The surface that this nanobody covered, on an OmpR family DNA-binding response regulator from Mucilaginibacter, comprised one face of a helix, the edge of the neighboring strand and parts of two other helices. All structures and changes in binding described here came from computation, not measurement.

Target sequence: MARNILIIEDDAEILRVLETVLTFHDFEVTGLDRTDDIIGAVKAYNPDLVLTDYMLPGLNGGRICQLIKGNEDTRHIPVILISAYHEQAIALVNFGYDAFVPKPFDINRLVKTINRFLN

Starting nanobody: QVQLQESGGGLVQAGGSLRLSCTTSGFTTDLPIMSWFRQAPGEEREFVGEILALNGLTRYADSVKGRFTISRDNAKNTFYLQMNSLKTEDTAVYYCARREVLRIGSGVTWVYDPWGQGTQVTVSS

The predicted pose of the binder on its target:
Amino acid sequence: MARNILIIEDDAEILRVLETVLTFHDFEVTGLDRTDDIIGAVKAYNPDLVLTDYMLPGLNGGRICQLIKGNEDTRHIPVILISAYHEQAIALVNFGYDAFVPKPFDINRLVKTINRFLN
Amino acid sequence: QVQLQESGGGLVQAGGSLRLSCTTSGFTTDLPIMSWFRQAPGEEREFVGEILALNGLTRYADSVKGRFTISRDNAKNTFYLQMNSLKTEDTAVYYCARREVLRIGSGVTWVYDPWGQGTQVTVSS
């Protein structure tokens, strides 16, 4: 079964770590440093899960989540939000994300969280 | 350039143990994934196991789980394969390899590069 993860993270070092870790765990990985059209990206890459940073240029991670969950064709896709600003992001809006992972993140916790949705 | 050299192979009786080493040389600043493979005569290379250097996580082929352990000596650029409870079907040339994760555009792929020269393990009954 394909386990394709779309990562949106503008910090190149963090993106490299995420790509390495998820590849080690046999996920197929697509990495973007930003997107201006998340629905288009989801349709192009067909991910089973979206892992997004909150603070991004272009669409931020909260808006990414809202757009995915607001579209009938994409709302089934789990969205994990990663943020160093987790208190502010959590308090602001009900974005509809399926899980939250604080930065700095524990690799084992991140993989466990992903596997909760992709069994 | 990164180079890999295996050592520690030899002849051992079934039920015995061997410890293979994979020594790295050259400049490296990456967070490598290091893998062990084996190849019996007339067969394709078979994955044995690997270690993620970042946090020491390992995974193994089902045929060796519980018998083989991979570790790293961070003070020395050396990776180990501890092989216990050896069976005659473990007879093979053992290779270490670096699994290098590459980014091409938005896609992520990987290769095994470099490979070691291999070390022979022979398990007699």

At the start, the nanobody's CDR1 lay along the helix near target R16 and T20, CDR2 gathered around target F24, and CDR3 reached past target E19 to pair with the strand at V29 and G31.

The first design, E50→R with I51→D in CDR2, sharply lowered predicted affinity. Binder E50 had rested against target F24, which I51 only grazed, and the variant could not be placed reliably. Reversing one charge and putting another in a hydrophobic position may have disturbed the base of the loop.

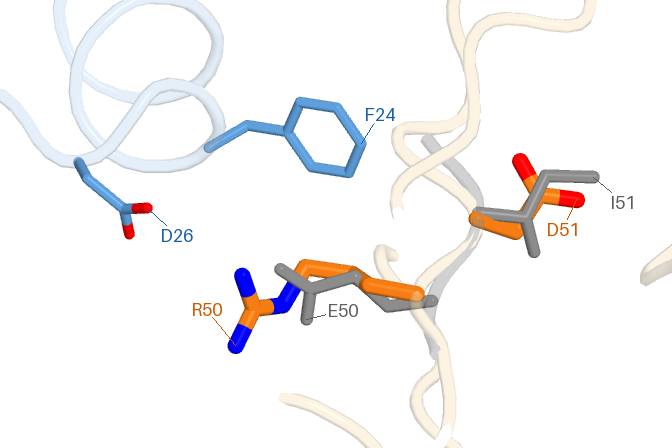
E50→R and I51→D are overlaid on the earlier pose near F24 and D26, with old side chains gray, new ones orange and target residues blue. Dashes in these pictures mark polar contacts in a single prediction; the discussion ignores those that don't recur across predictions.

R103→Y with S106→R in CDR3 was predicted to destabilize the complex greatly. Binder R103 had formed a salt bridge with target E19, while S106 had hydrogen-bonded to target Y45 and the G31 backbone. No dependable pose emerged, but lost charge pairing or crowding at the strand could explain the decline.

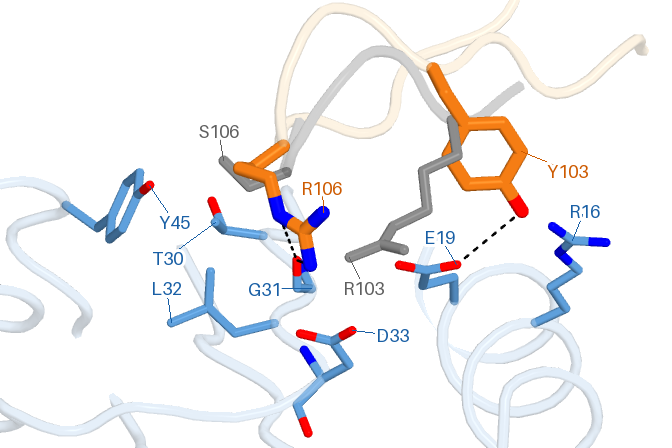
R103→Y and S106→R are shown with target E19, G31 and Y45.

With L31→Q in CDR1 and L54→I in CDR2, predicted affinity rose, and this design became the current lead. Q31 brushed target T20, whereas leucine had made no steady contact. I54 kept the packing against target I107, and binder L52 gained contact with target V21. Either a more polar CDR1 or a closer hydrophobic fit may have helped.

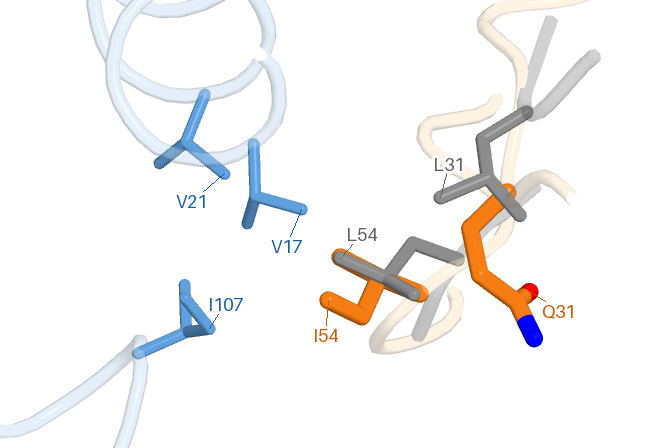
L31→Q and L54→I are shown with target V17, V21 and I107.

Q31→E with P32→Y in CDR1 was predicted to stabilize the complex further, and both replacements were carried forward. E31 formed a salt bridge with target R16, lay against R16 and V17, and hydrogen-bonded through its backbone to T20. Y32 also met R16, where proline had lacked a steady partner. Together these gains apparently outweighed the nearby like charge of target E13.

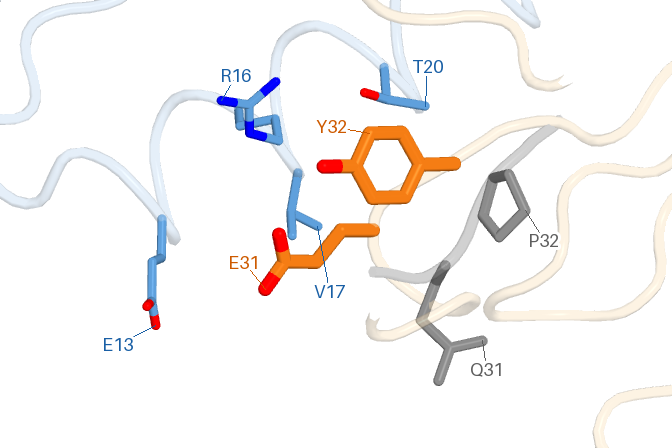
Q31→E and P32→Y appear beside target E13, R16, V17 and T20.

N55→L in CDR2 with R99→Q in CDR3 brought a steep fall in predicted affinity. In the current lead, N55 hydrogen-bonded to target N108 and R99 to target T23. The variant had no reliable pose, perhaps because leucine's side chain cannot form hydrogen bonds and glutamine has less reach than arginine.

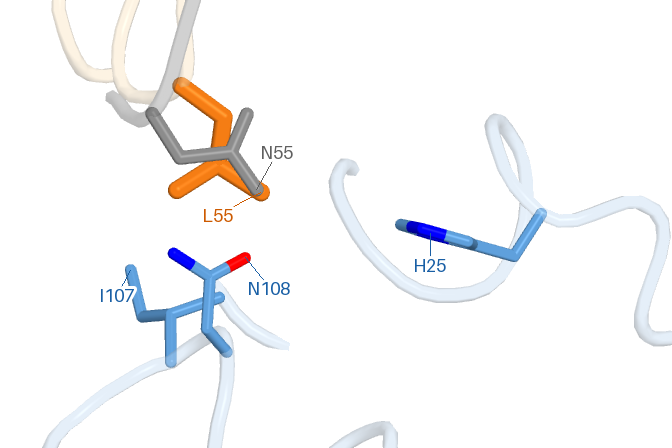
N55→L is shown with target H25, I107 and N108.

When I33→T in CDR1 was paired with R99→Y, predicted affinity fell far below that of the current lead. I33 had covered target T20 and F24, next to the bonds between R99 and target T23. No convincing arrangement was found. Threonine's smaller nonpolar surface or tyrosine's rigid ring may have suited this stretch of helix poorly.

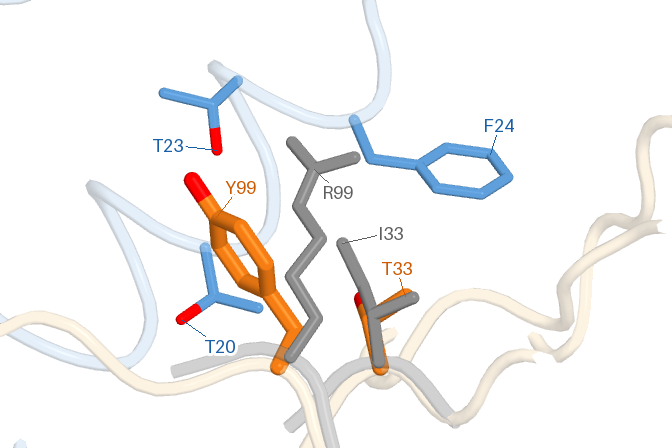
I33→T and R99→Y are overlaid on the earlier pose near target T20, F24 and T23.

The CDR2 replacements I54→W and R59→F were predicted to be strongly destabilizing. I54 had touched target I107, while R59 had lain against target F24, hydrogen-bonded to its backbone and paired with D26. The new contacts remained uncertain, but phenylalanine could supply neither polar interaction, and tryptophan may have been too bulky.

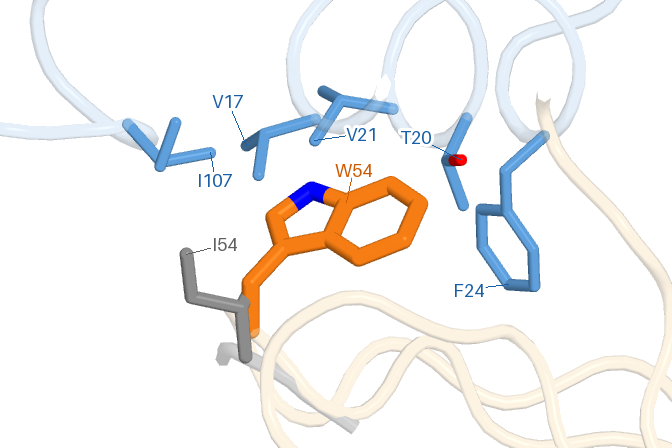
I54→W is overlaid on the earlier pose among target V17, V21, F24 and I107.

L52→V in CDR2 with S106→A in CDR3 lowered predicted affinity greatly. L52 had spanned target V21 and F24, and S106 had sat against target Y45. The variant could not be positioned with confidence, suggesting that at least one site tolerated even modest trimming poorly.

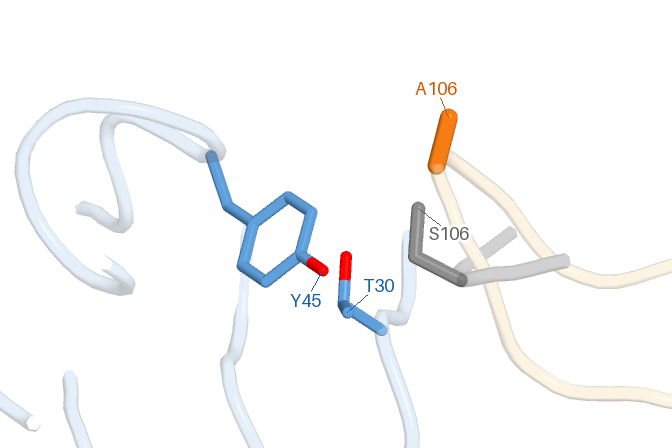
S106→A is overlaid on the earlier pose beside target T30 and Y45.

For E31→L in CDR1 with R103→G in CDR3, the predicted loss of affinity was large. The replacements removed the charges that had paired with target R16 and E19, respectively, and no trustworthy pose remained. Glycine may also have loosened CDR3.

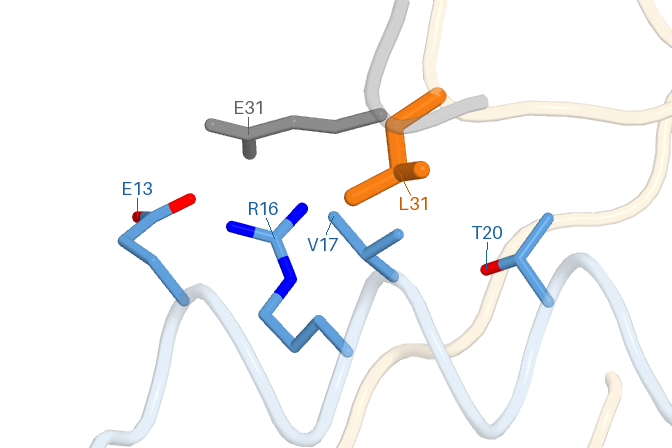
E31→L is shown with target E13, R16, V17 and T20.

Combining E31→L with I54→V was also predicted to destabilize the complex severely. L31 still lay against target R16, V17 and T20 but lacked the salt bridge and backbone hydrogen bond, while the shorter V54 scarcely reached target I107. Binder L52 lost target V21, and R99 lost its bonds to T23. A new bond from R103 to the target G31 backbone apparently could not compensate.

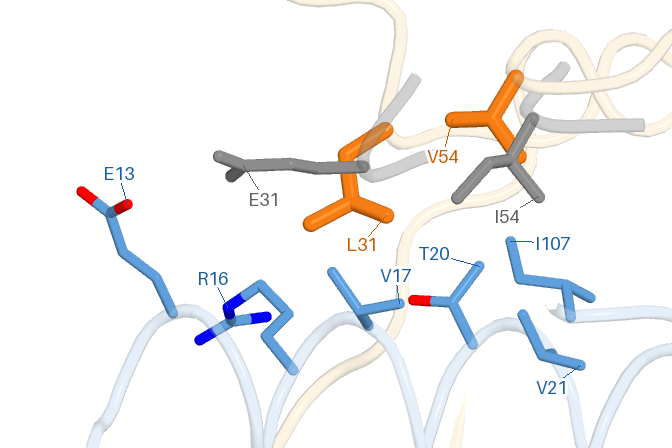
E31→L and I54→V appear with target R16, V17, T20 and I107.

I33→V with R103→K left predicted affinity essentially unchanged, and the current lead was retained. V33 kept target F24 but lost T20, and binder R99 lost its bond to the target T23 backbone. K103 preserved the salt bridge with target E19 and bonded to the G31 backbone. Conserving hydrophobicity at one site and charge at the other seemed sufficient.

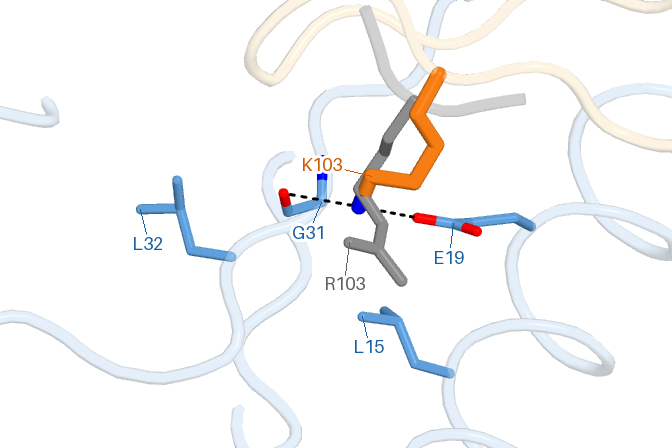
R103→K is shown with target L15, E19 and G31.

After E31→T in CDR1 and V101→L in CDR3, predicted affinity fell. T31 touched target R16 and V17 without a salt bridge, and L101 kept target E19 but gave up T20. Although binder W110 picked up T20, the hydrogen bonds from N55 and R99 disappeared, so the cost may have been spread across the interface.

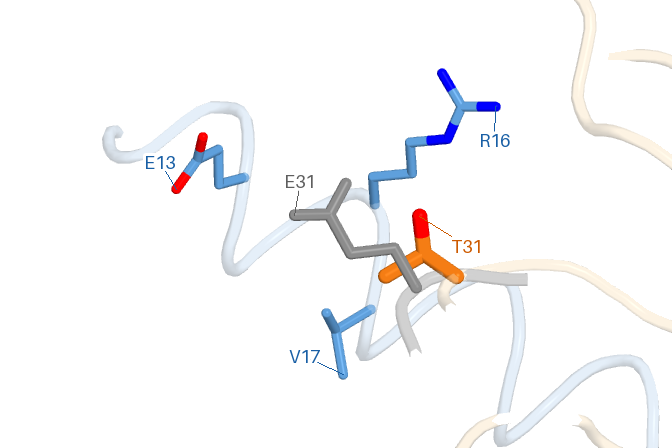
E31→T appears beside target E13, R16 and V17.

A design carrying L57→Y in CDR2 and R103→Q in CDR3 had much lower predicted affinity. Y57 kept leucine's contact with target F24, added H25 and hydrogen-bonded to N108. Q103 bonded to the target G31 backbone, but the salt bridge with E19 was gone, as were the backbone bonds from binder E31 to target T20 and binder V108 to target V29. These losses probably outweighed the extra packing.

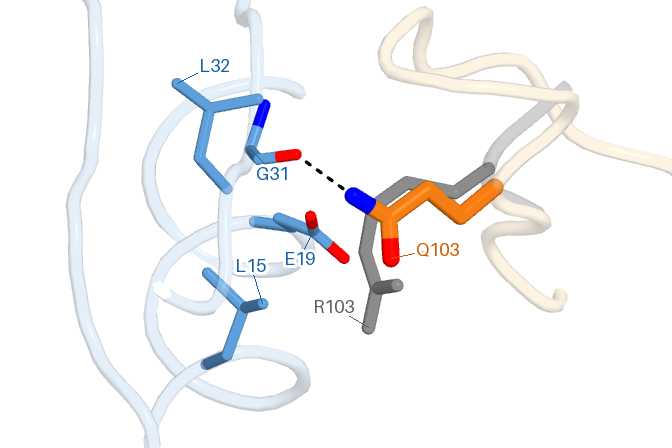
R103→Q is shown with target L15, E19 and G31.

L52→Y with S106→T was predicted to destabilize the complex markedly. L52 had fitted against target V21 and F24, and S106 against Y45. With no reliable pose, the cause stayed uncertain. Paired replacements had now fared poorly with both smaller and larger side chains, hinting at a close steric fit at one or both sites.

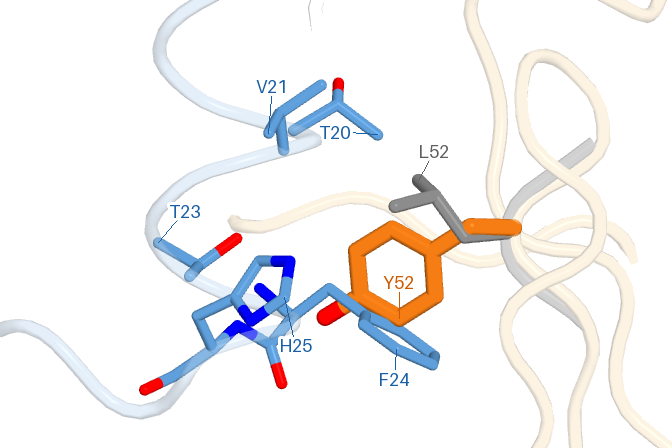
L52→Y is overlaid on the earlier pose near target T20, V21 and F24.

With L57→G in CDR2 and V101→A in CDR3, predicted affinity dropped steeply. L57 had pressed against target F24, and V101 against E19 and T20. Their smaller successors made only glancing contacts, and binder R99 lost a hydrogen bond to target T23. Removing nonpolar bulk probably left the helix poorly covered.

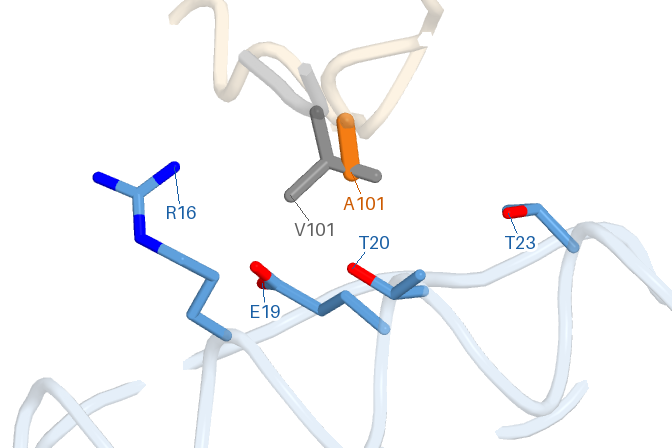
V101→A appears with target R16, E19, T20 and T23.

E31→D in CDR1 with G107→R in CDR3 raised predicted affinity, and both replacements were kept. D31 retained the salt bridge with target R16 and the backbone bond to T20, while no longer touching V17 or lying close to E13. R107 skimmed target N4, E28, V29, T30 and Y45, where glycine had grazed only V29. Binder E100 and V101 gained contacts with target R16, and I54 with V17, although R99 lost a bond to T23 and R103 left L15. Reduced charge repulsion was a plausible contributor, but neither replacement was tested alone.

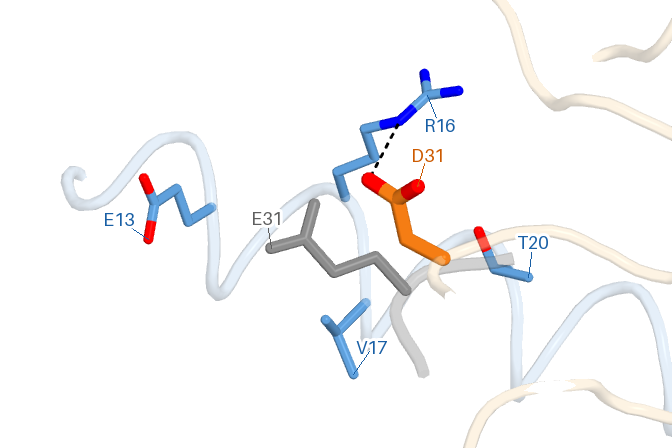
E31→D is shown with target E13, R16, V17 and T20.

This design was the best overall, with predicted affinity far above that of the start, from which it differed by L31→D, P32→Y, L54→I and G107→R.

Final nanobody: QVQLQESGGGLVQAGGSLRLSCTTSGFTTDDYIMSWFRQAPGEEREFVGEILAINGLTRYADSVKGRFTISRDNAKNTFYLQMNSLKTEDTAVYYCARREVLRIGSRVTWVYDPWGQGTQVTVSS

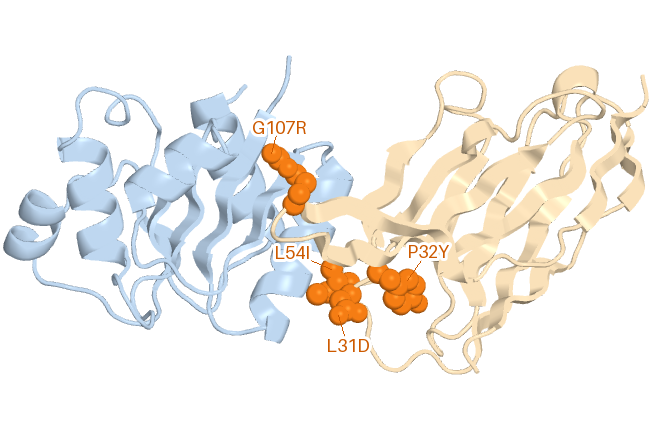
The whole final complex is shown with the target pale blue, the binder pale orange and side chains that differ from the start as orange spheres.

The predictions favored a closely fitted hydrophobic center flanked by complementary charges. Medium-sized aliphatic side chains at binder positions 33, 52, 54, 57 and 101 covered target V17, T20, V21, F24 and I107. Around them, acidic residues at binder 31 and 100 faced target R16, arginine or lysine at 103 faced E19, and R59 faced D26. Binder N55 and R99 supplied hydrogen bonds to target N108 and T23, while S106 and V108 paired with the strand backbone. Because replacements came in pairs, the cautions applied to patterns more than to single residues: the predictions disfavored removing those charges or hydrogen-bonding groups, cutting back the side chains at 52, 54, 57 and 101, placing aromatic bulk at 52 or 54, and replacing the serine at 106.